Scientist: What is the target, and where does the binder sit?

Colleague: It is the protein component of ribonuclease P from Butyrivibrio. An 87-residue minibinder lies against its strands and neighbouring helices, a site rich in lysine and arginine. All structures and outcomes here come from computation rather than measurement.

Scientist: The target sequence is: MKSLRKSHEFKNVYNNGRSIADRYLVLYVWENKTQDSYLGISCSKKIGNSVVRHHFARLIREIVRLHEQMFNSGLNIVVVARSASKDADYHTLEDSFLKLMARAHLMQNSEQV

The starting binder is: SMKKILKALAEALLKAVNEEGKDEDDEFFDAMREIIEEVLDVLNDDDDEPGWYFFGDDEDDDEDILLAFILGQFRQFRRYVRRRRRQ

This is the structural model for those sequences.
């Protein structure tokens, strides 16, 4: 997925999208009517210092990179850390993100076997 | 100032979230309350450093994105409350 870059791109997600949350994350999702998908990541300074914040962002990018073939196309997603993410590991955040995507019906699972 | 406007908006939303969620254990209200309280804590901080980070933004002012974030929370809140009241 490509990165969200401009304030209006974040604005479109927040204004037009929907949100879903669990203990660790809030996802804001907007279906952009294109084939391209975009990822933004956000957190407050309360999650930790610059090292901790960039570590969180790196974990989310890795989760998305490894699973994005399973997502519906044309999604603008902003992932917001809740305070519980401060000490969460990759596996915890992965379970959270994928469960939220599934609960929001954003996963490609219509293929027949 | 922009910061004063952002505080007023966040305070108004926090009040609304607290009123609608005061008698319920609801993940949406819990998450929104936490996020807005963190926004207010950052805005009330006396330092000049950014308090809320938007990774992927390399050209825009953090206050513009934060404004959009707060206004989006109002929209999410109204939509959620309207949906709940329909039962």
């Amino acid at each position: 997925m490509k990165s969200l870059r401009k304030s209006h791109e974040f604005k479109n997600v927040y204004n037009n999208g929907r949100s879903i949350a669990d203990r660790y994350l809030v996802l804001y999702v907007w279906e952009n009517k294109t084939q391209d998908s975009y990822l933004g990541i956000s957190c407050s300074k309360k999650i930790g210092n610059s090292v901790v914040r960039h570590h969180f962002a790196r974990l989310i990018r890795e989760i998305v990179r490894l699973h994005e073939q399973m997502f519906n196309s044309g999604l603008n997603i902003v992932v917001v850390a809740r305070s519980a993410s401060k000490d969460a590991d990759y596996h915890t955040l992965e379970d959270s993100f994928l469960k939220l995507m599934a609960r929001a019906h954003l996963m490609q699972n219509s293929e027949q076997v | 100032s922009m910061k004063k406007i952002l505080k007023a908006l966040a305070e108004a939303l926090l009040k609304a979230v607290n009123e609608e969620g005061k008698d319920e254990d609801d993940e949406f209200f819990d998450a929104m309350r936490e996020i807005i309280e963190e926004v207010l804590d950052v805005l009330n901080d006396d330092d000049d450093e950014p308090g809320w980070y938007f990774f992927g933004d390399d050209e825009d002012d953090d206050e513009d994105i934060l404004l959009a974030f707060i206004l989006g929370q109002f929209r999410q809140f109204r939509r959620y409350v309207r949906r709940r009241r329909r039962q």

What does D64E do? Binder Asp64, in helix 3, only grazes target Ser7.

Colleague: Predicted affinity is about the same, so the mutation is not kept. Glutamate also just brushes Ser7, and its extra length apparently adds little.

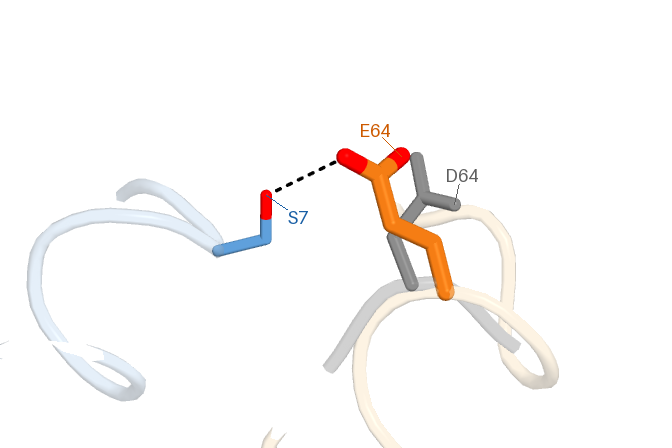
D64E beside target Ser7, with the old side chain gray, the new one orange and target residues blue. Each close-up shows one of several predicted models, with close polar atoms joined by dashes; the text goes by what most predictions agree on, which may be fewer bonds.

Scientist: And D47S, where the binder's loop aspartate forms a salt bridge with target Lys45?

Colleague: It roughly ties the running best in silico, and Asp47 stays. Serine hardly reaches Lys45, so this bridge seems dispensable, perhaps because binder Asp45 also pairs with that lysine.

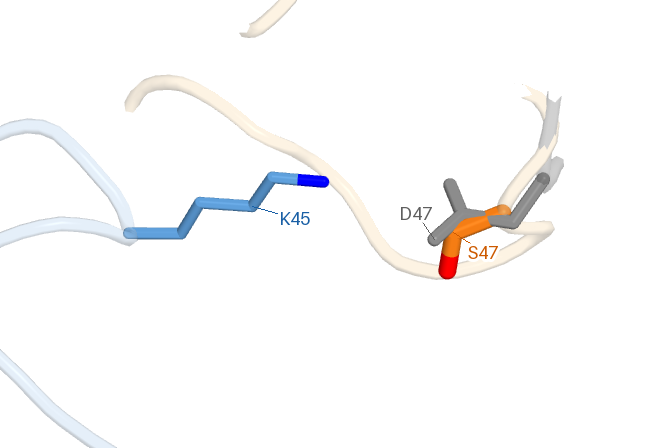
D47S beside target Lys45.

Scientist: Phe69, in binder helix 3, rests against target Tyr14 and Tyr28. What about F69A?

Colleague: Predicted affinity is far lower. No reliable pose emerges, so the new contacts are unknown, but a methyl group probably cannot fill the space beside those tyrosines.

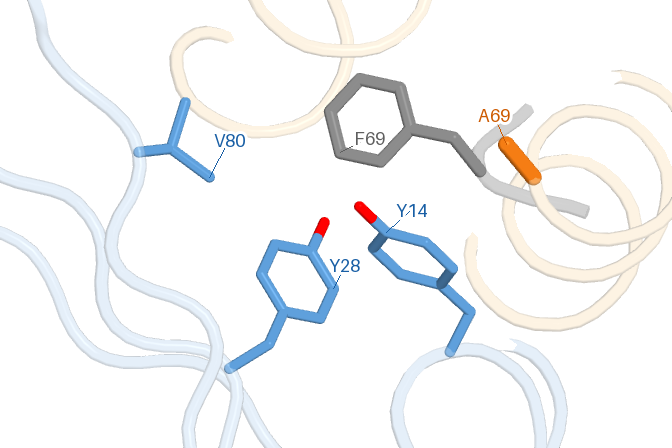
F69A with target Tyr14, Tyr28 and Val80.

Scientist: And F69K, facing the same tyrosines?

Colleague: It underperforms badly in silico. Lysine still meets target Tyr14 but not Tyr28, and binder Tyr53 and Gln76 lose hydrogen bonds. Together, these mutants suggest a need for a large nonpolar side chain.

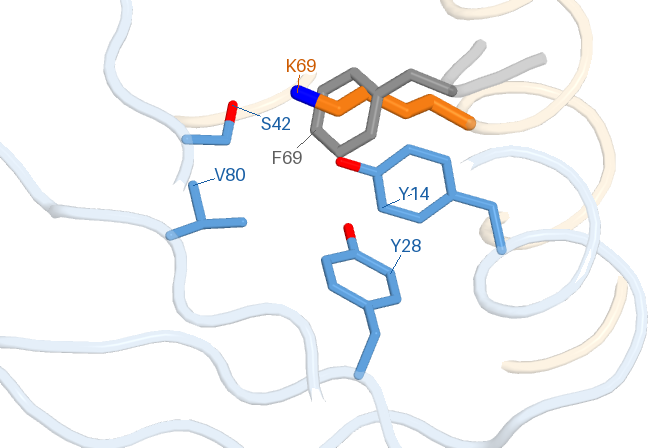
F69K with target Tyr14, Tyr28, Ser42 and Val80.

Scientist: P50A changes a binder loop proline that skims target Lys45. What follows?

Colleague: It is predicted to diminish binding. Alanine has no lasting target contact. So small a contact change explains little, though proline's rigidity may help shape the loop leading into the binder's strand.

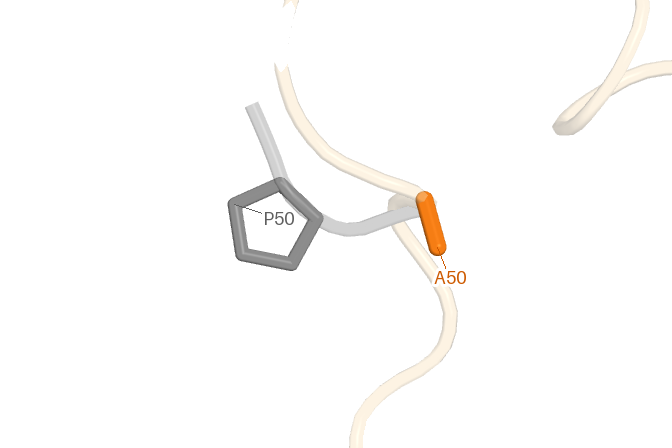
P50A, with the old binder laid onto the new pose.

Scientist: What about R79E? Arg79, in binder helix 3, hydrogen-bonds to the backbone of target Gly17.

Colleague: Predicted binding hardly moves, and arginine stays. Glutamate makes no stable contact, while binder Asp45 gains a salt bridge to target Lys46. The lost bond may be minor or compensated.

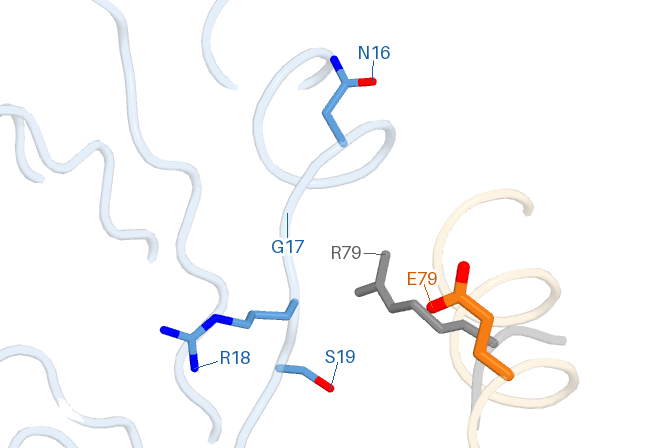
R79E near target Asn16, Gly17, Arg18 and Ser19.

Scientist: Glu34, in binder helix 2, lies against target Arg82, forms a salt bridge with it and hydrogen-bonds to Ser83. How does E34F fare?

Colleague: Predicted affinity is lower. Phenylalanine still leans on Arg82 but cannot make the polar bonds, which likely accounts for the drop.

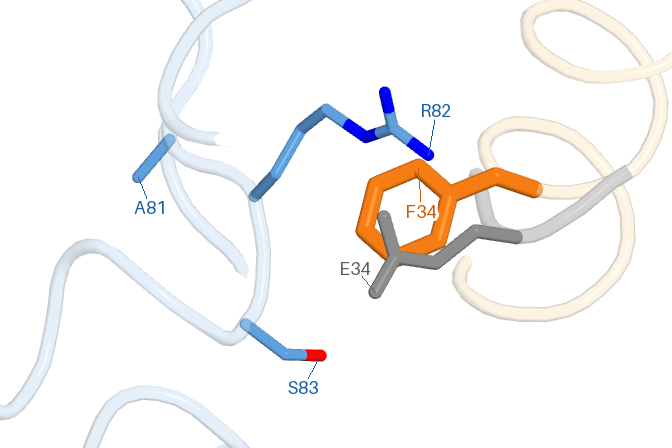
E34F with target Ala81, Arg82 and Ser83.

Scientist: And E27W, in the same helix? Glu27 touches target Asp22 and pairs with Arg82.

Colleague: This mutant underperforms in silico. Tryptophan settles on target Ile20 and Ala21 instead, apparently a poor trade for the salt bridge. The starting design remains the running best.

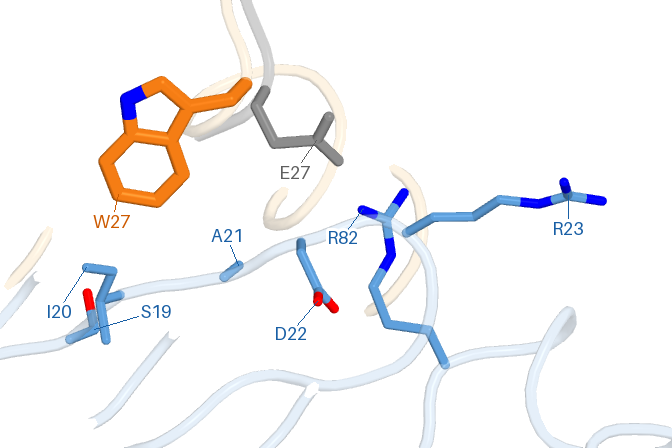
E27W with target Ile20, Ala21, Asp22 and Arg82.

Scientist: What does D60E do, at a binder loop position with no lasting target contact?

Colleague: It is predicted to boost binding and becomes the running best. Glu60 only grazes target Arg5, but its neighbours engage: the Gly56 backbone bonds to target Arg61, Asp57 bonds to target Ser3, and Glu59 pairs with target Arg53, which loses its hydrogen bond to binder Tyr53. The benefit probably comes from a repositioned loop.

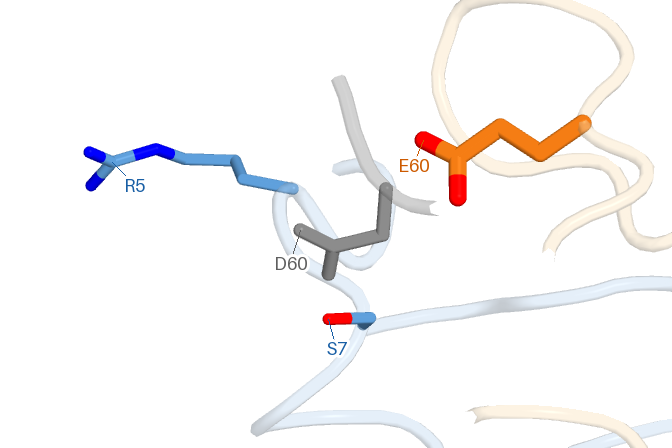
D60E near target Arg5 and Ser7, with the old binder laid onto the new pose.

Scientist: On that background, D57V replaces the loop aspartate bonded to target Ser3. What happens?

Colleague: Predicted affinity is higher, so the running best now carries D60E/D57V. Valine nestles against target Phe10, and binder Phe55 gains contact with target Cys43. Nonpolar packing seems to outweigh the polar links given up, including those just made by binder Gly56 and Glu59.

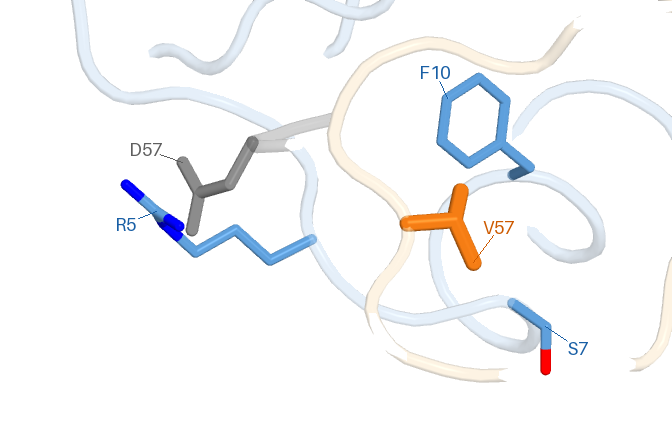
D57V near target Arg5, Ser7 and Phe10, with the old binder laid onto the new pose.

Scientist: And I65V? Ile65, in binder helix 3, currently touches target Ser7 and Tyr14.

Colleague: The two come out about level in silico, and isoleucine stays. Valine touches target Ser7 and Phe10, so a smaller branched side chain seems adequate.

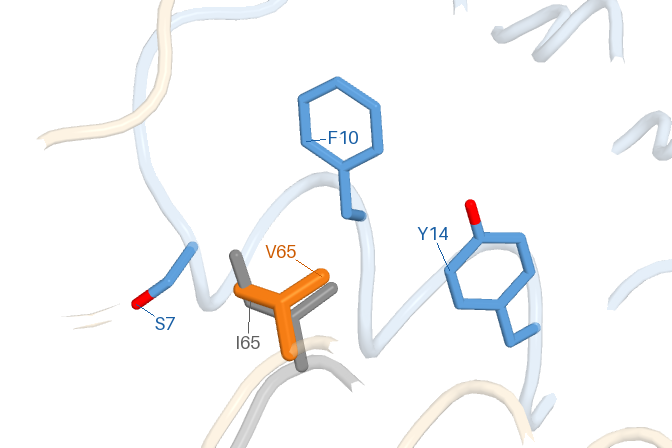
I65V with target Ser7, Phe10 and Tyr14.

Scientist: Binder Phe55, just past the strand, shares a backbone hydrogen bond with target Ile41 and sits among Ile41, Cys43, Arg53, His54 and Ala57. What about F55E?

Colleague: Predicted affinity falls. Glutamate keeps the Ile41 contacts and gains a salt bridge with target Arg61, but loses the other packing. The charge pair apparently cannot replace a filled pocket.

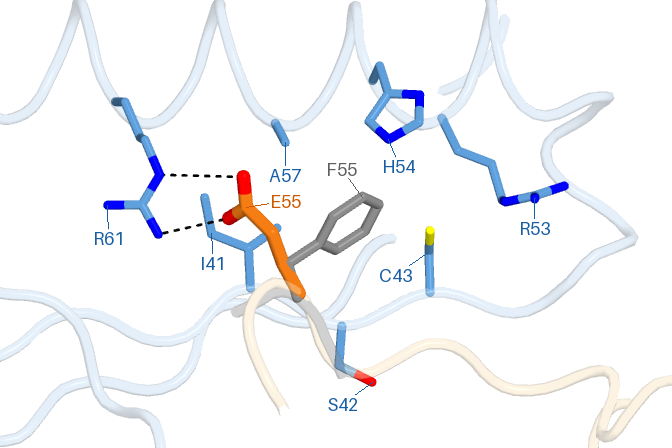
F55E with target Ile41, Cys43, Arg53, His54, Ala57 and Arg61.

Scientist: How does E34A fare, at the binder glutamate that engages target Arg82 and Ser83?

Colleague: It underperforms the running best in silico. Alanine scarcely reaches Arg82 and makes neither the salt bridge nor the hydrogen bond, so phenylalanine's bulk was probably not the only problem here.

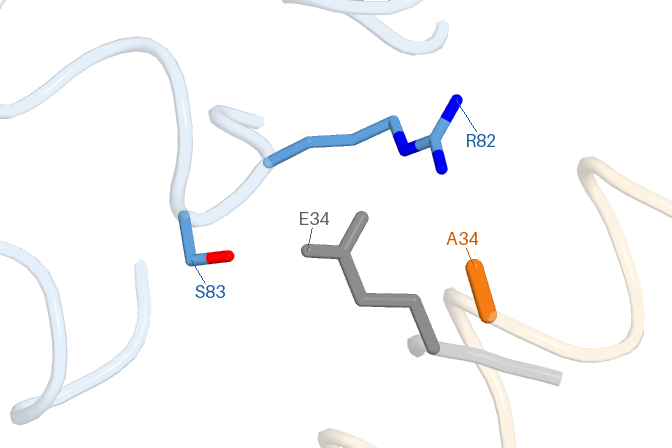
E34A beside target Arg82 and Ser83.

Scientist: And E34K, with the same partners?

Colleague: This too is predicted to diminish binding. Lysine barely meets target Arg82 and shares its positive charge. Every substitution here removes the carboxylate, the likely common cause.

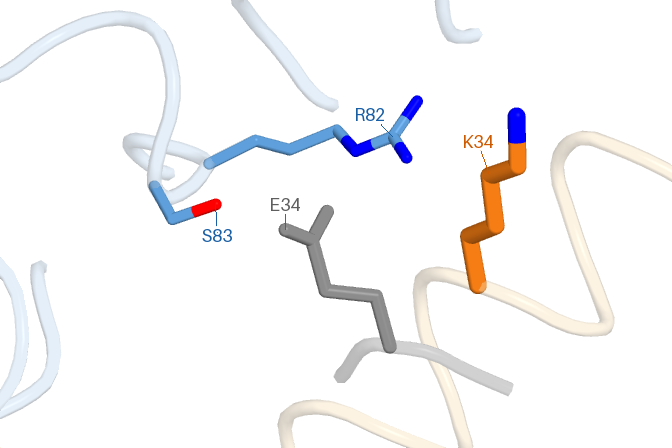
E34K beside target Arg82 and Ser83.

Scientist: Trp52, on the binder's strand, covers target Cys43, Ser44 and Val80. What does W52Y do?

Colleague: Predicted affinity is lower. Tyrosine keeps Cys43 and Ser44 but misses Val80, and binder Ala31 and Glu34 lose their packing against target Arg82. The smaller ring may leave this area less well supported.

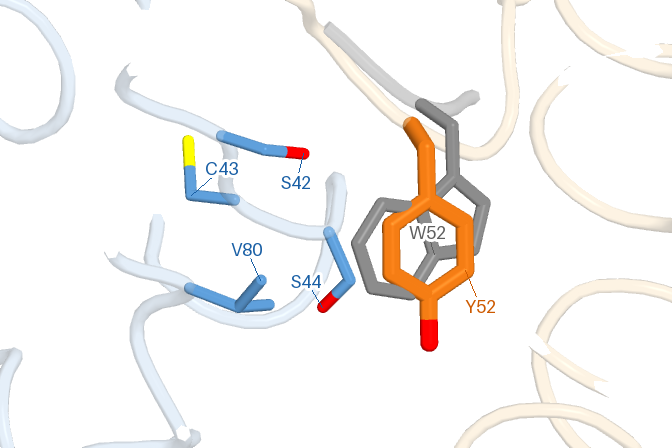
W52Y with target Cys43, Ser44 and Val80.

Scientist: What about F55V, in the pocket bordered by target Ile41, Cys43, Arg53, His54 and Ala57?

Colleague: It is predicted to diminish binding sharply. Valine retains the backbone bond and touches Ile41 and Ala57, but no longer the rest. Being nonpolar seems insufficient without the ring's reach, and glutamate may suffer less because its salt bridge partly compensates.

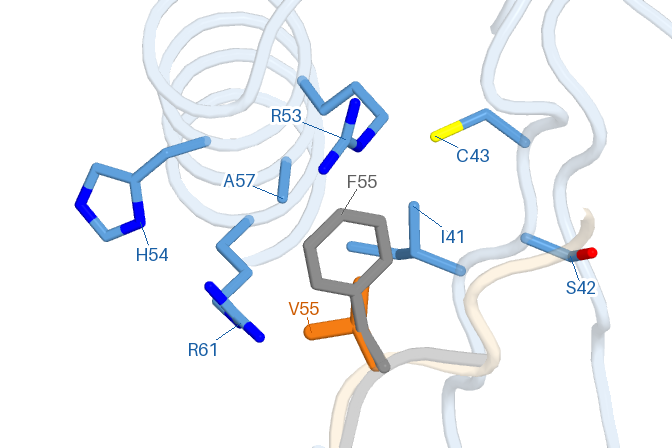
F55V with target Ile41, Cys43, Arg53, His54 and Ala57.

Scientist: Ala31, in binder helix 2, rests on target Arg82. How does A31N fare?

Colleague: It outperforms the running best in silico and is carried forward. Asparagine hydrogen-bonds to Arg82 and touches target Asp22. Along the helix, Ile35, Glu38 and Val42 gain contacts, while Glu34 keeps only its salt bridge. A polar amide plausibly suits this charged patch better than a methyl group.

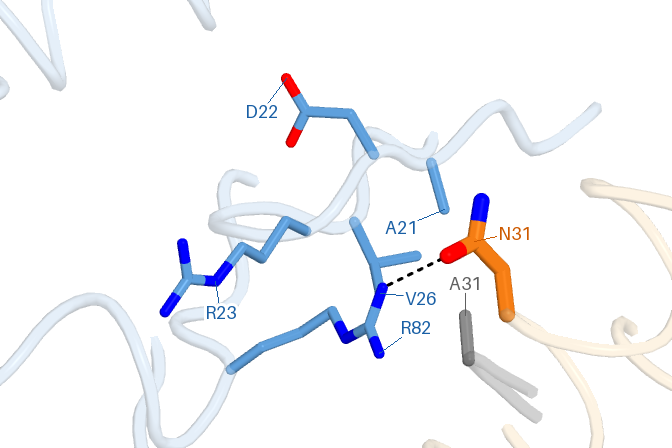
A31N with target Asp22, Val26 and Arg82.

Scientist: What does I65V do on this background, where binder Ile65 touches target Ser7, Phe10, Lys11 and Tyr14?

Colleague: Predicted affinity is again essentially unchanged, and Ile65 stays. Valine keeps only Ser7 and Tyr14, suggesting that the other contacts add little.

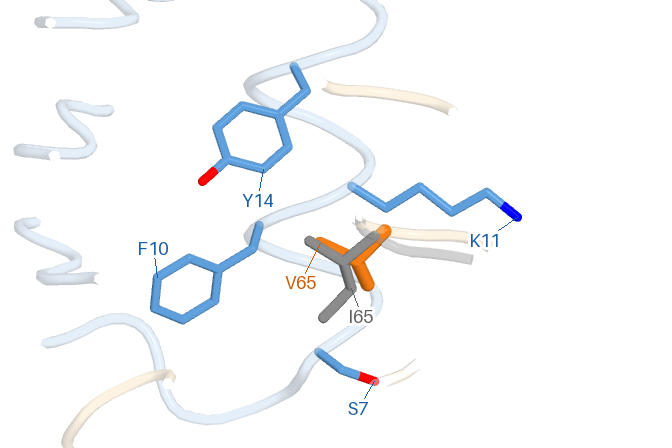
I65V with target Ser7, Phe10, Lys11 and Tyr14.

Scientist: And W52I, with binder Trp52 now lying against just target Ser44?

Colleague: The mutant underperforms in silico. Isoleucine also touches Ser44, while binder Val42 loses contact with target Lys46. The contacts do not clearly explain the result, though both replacements for tryptophan are smaller, so its broad ring may matter.

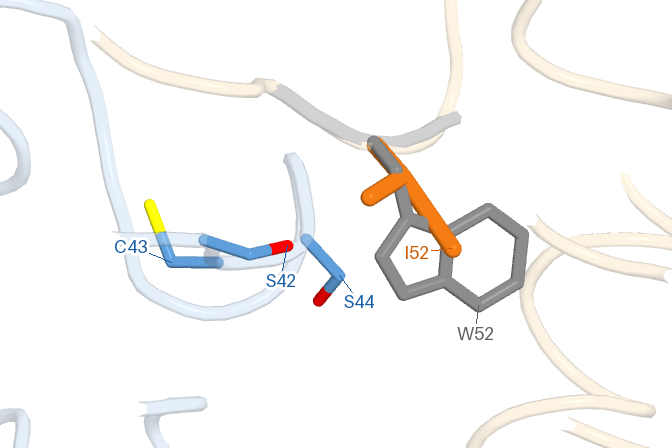
W52I with target Ser42, Cys43 and Ser44.

Scientist: Which design is best overall?

Colleague: The one carrying A31N/D57V/D60E. It far outperforms the start in silico and has a confidently predicted interface.

Its sequence is: SMKKILKALAEALLKAVNEEGKDEDDEFFDNMREIIEEVLDVLNDDDDEPGWYFFGVDEEDDEDILLAFILGQFRQFRRYVRRRRRQ

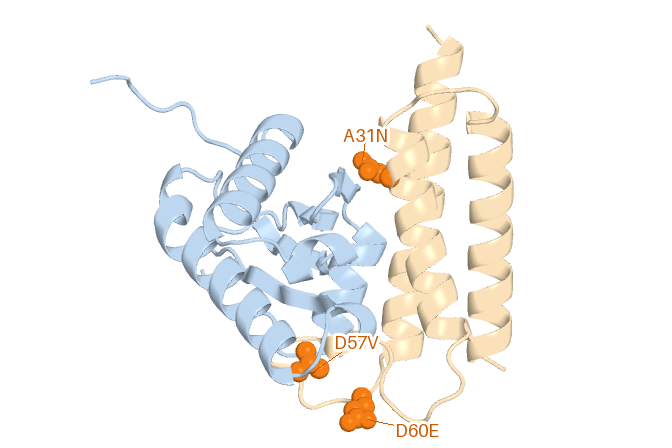
The final complex, with the target pale blue, the binder pale orange and the A31N/D57V/D60E side chains as orange spheres.

Scientist: So what does this target want from a binder?

Colleague: The predictions favor a binder strand and flanking residues that pair backbone to backbone with target Ile41, Cys43 and Lys45, supported by large aromatic side chains. Binder Trp52 lies over target Ser44, Phe55 fills the pocket between target Ile41 and His54, and Phe69 meets target Tyr14 and Tyr28. Around target Arg82, they favor an acid at binder position 34 and an amide at 31. In the binder loop, they favor nonpolar Val57 against target Phe10, plus Glu60 and Pro50, whose effects are probably indirect.

Binder positions 47, 64, 65 and 79 tolerate the substitutions tried. The predictions argue against shrinking the aromatic side chains or replacing the phenylalanines with charged residues, removing the acid at 34, or putting tryptophan at 27. Even on this positively charged site, a new salt bridge is not predicted to repay the loss of a well-seated ring.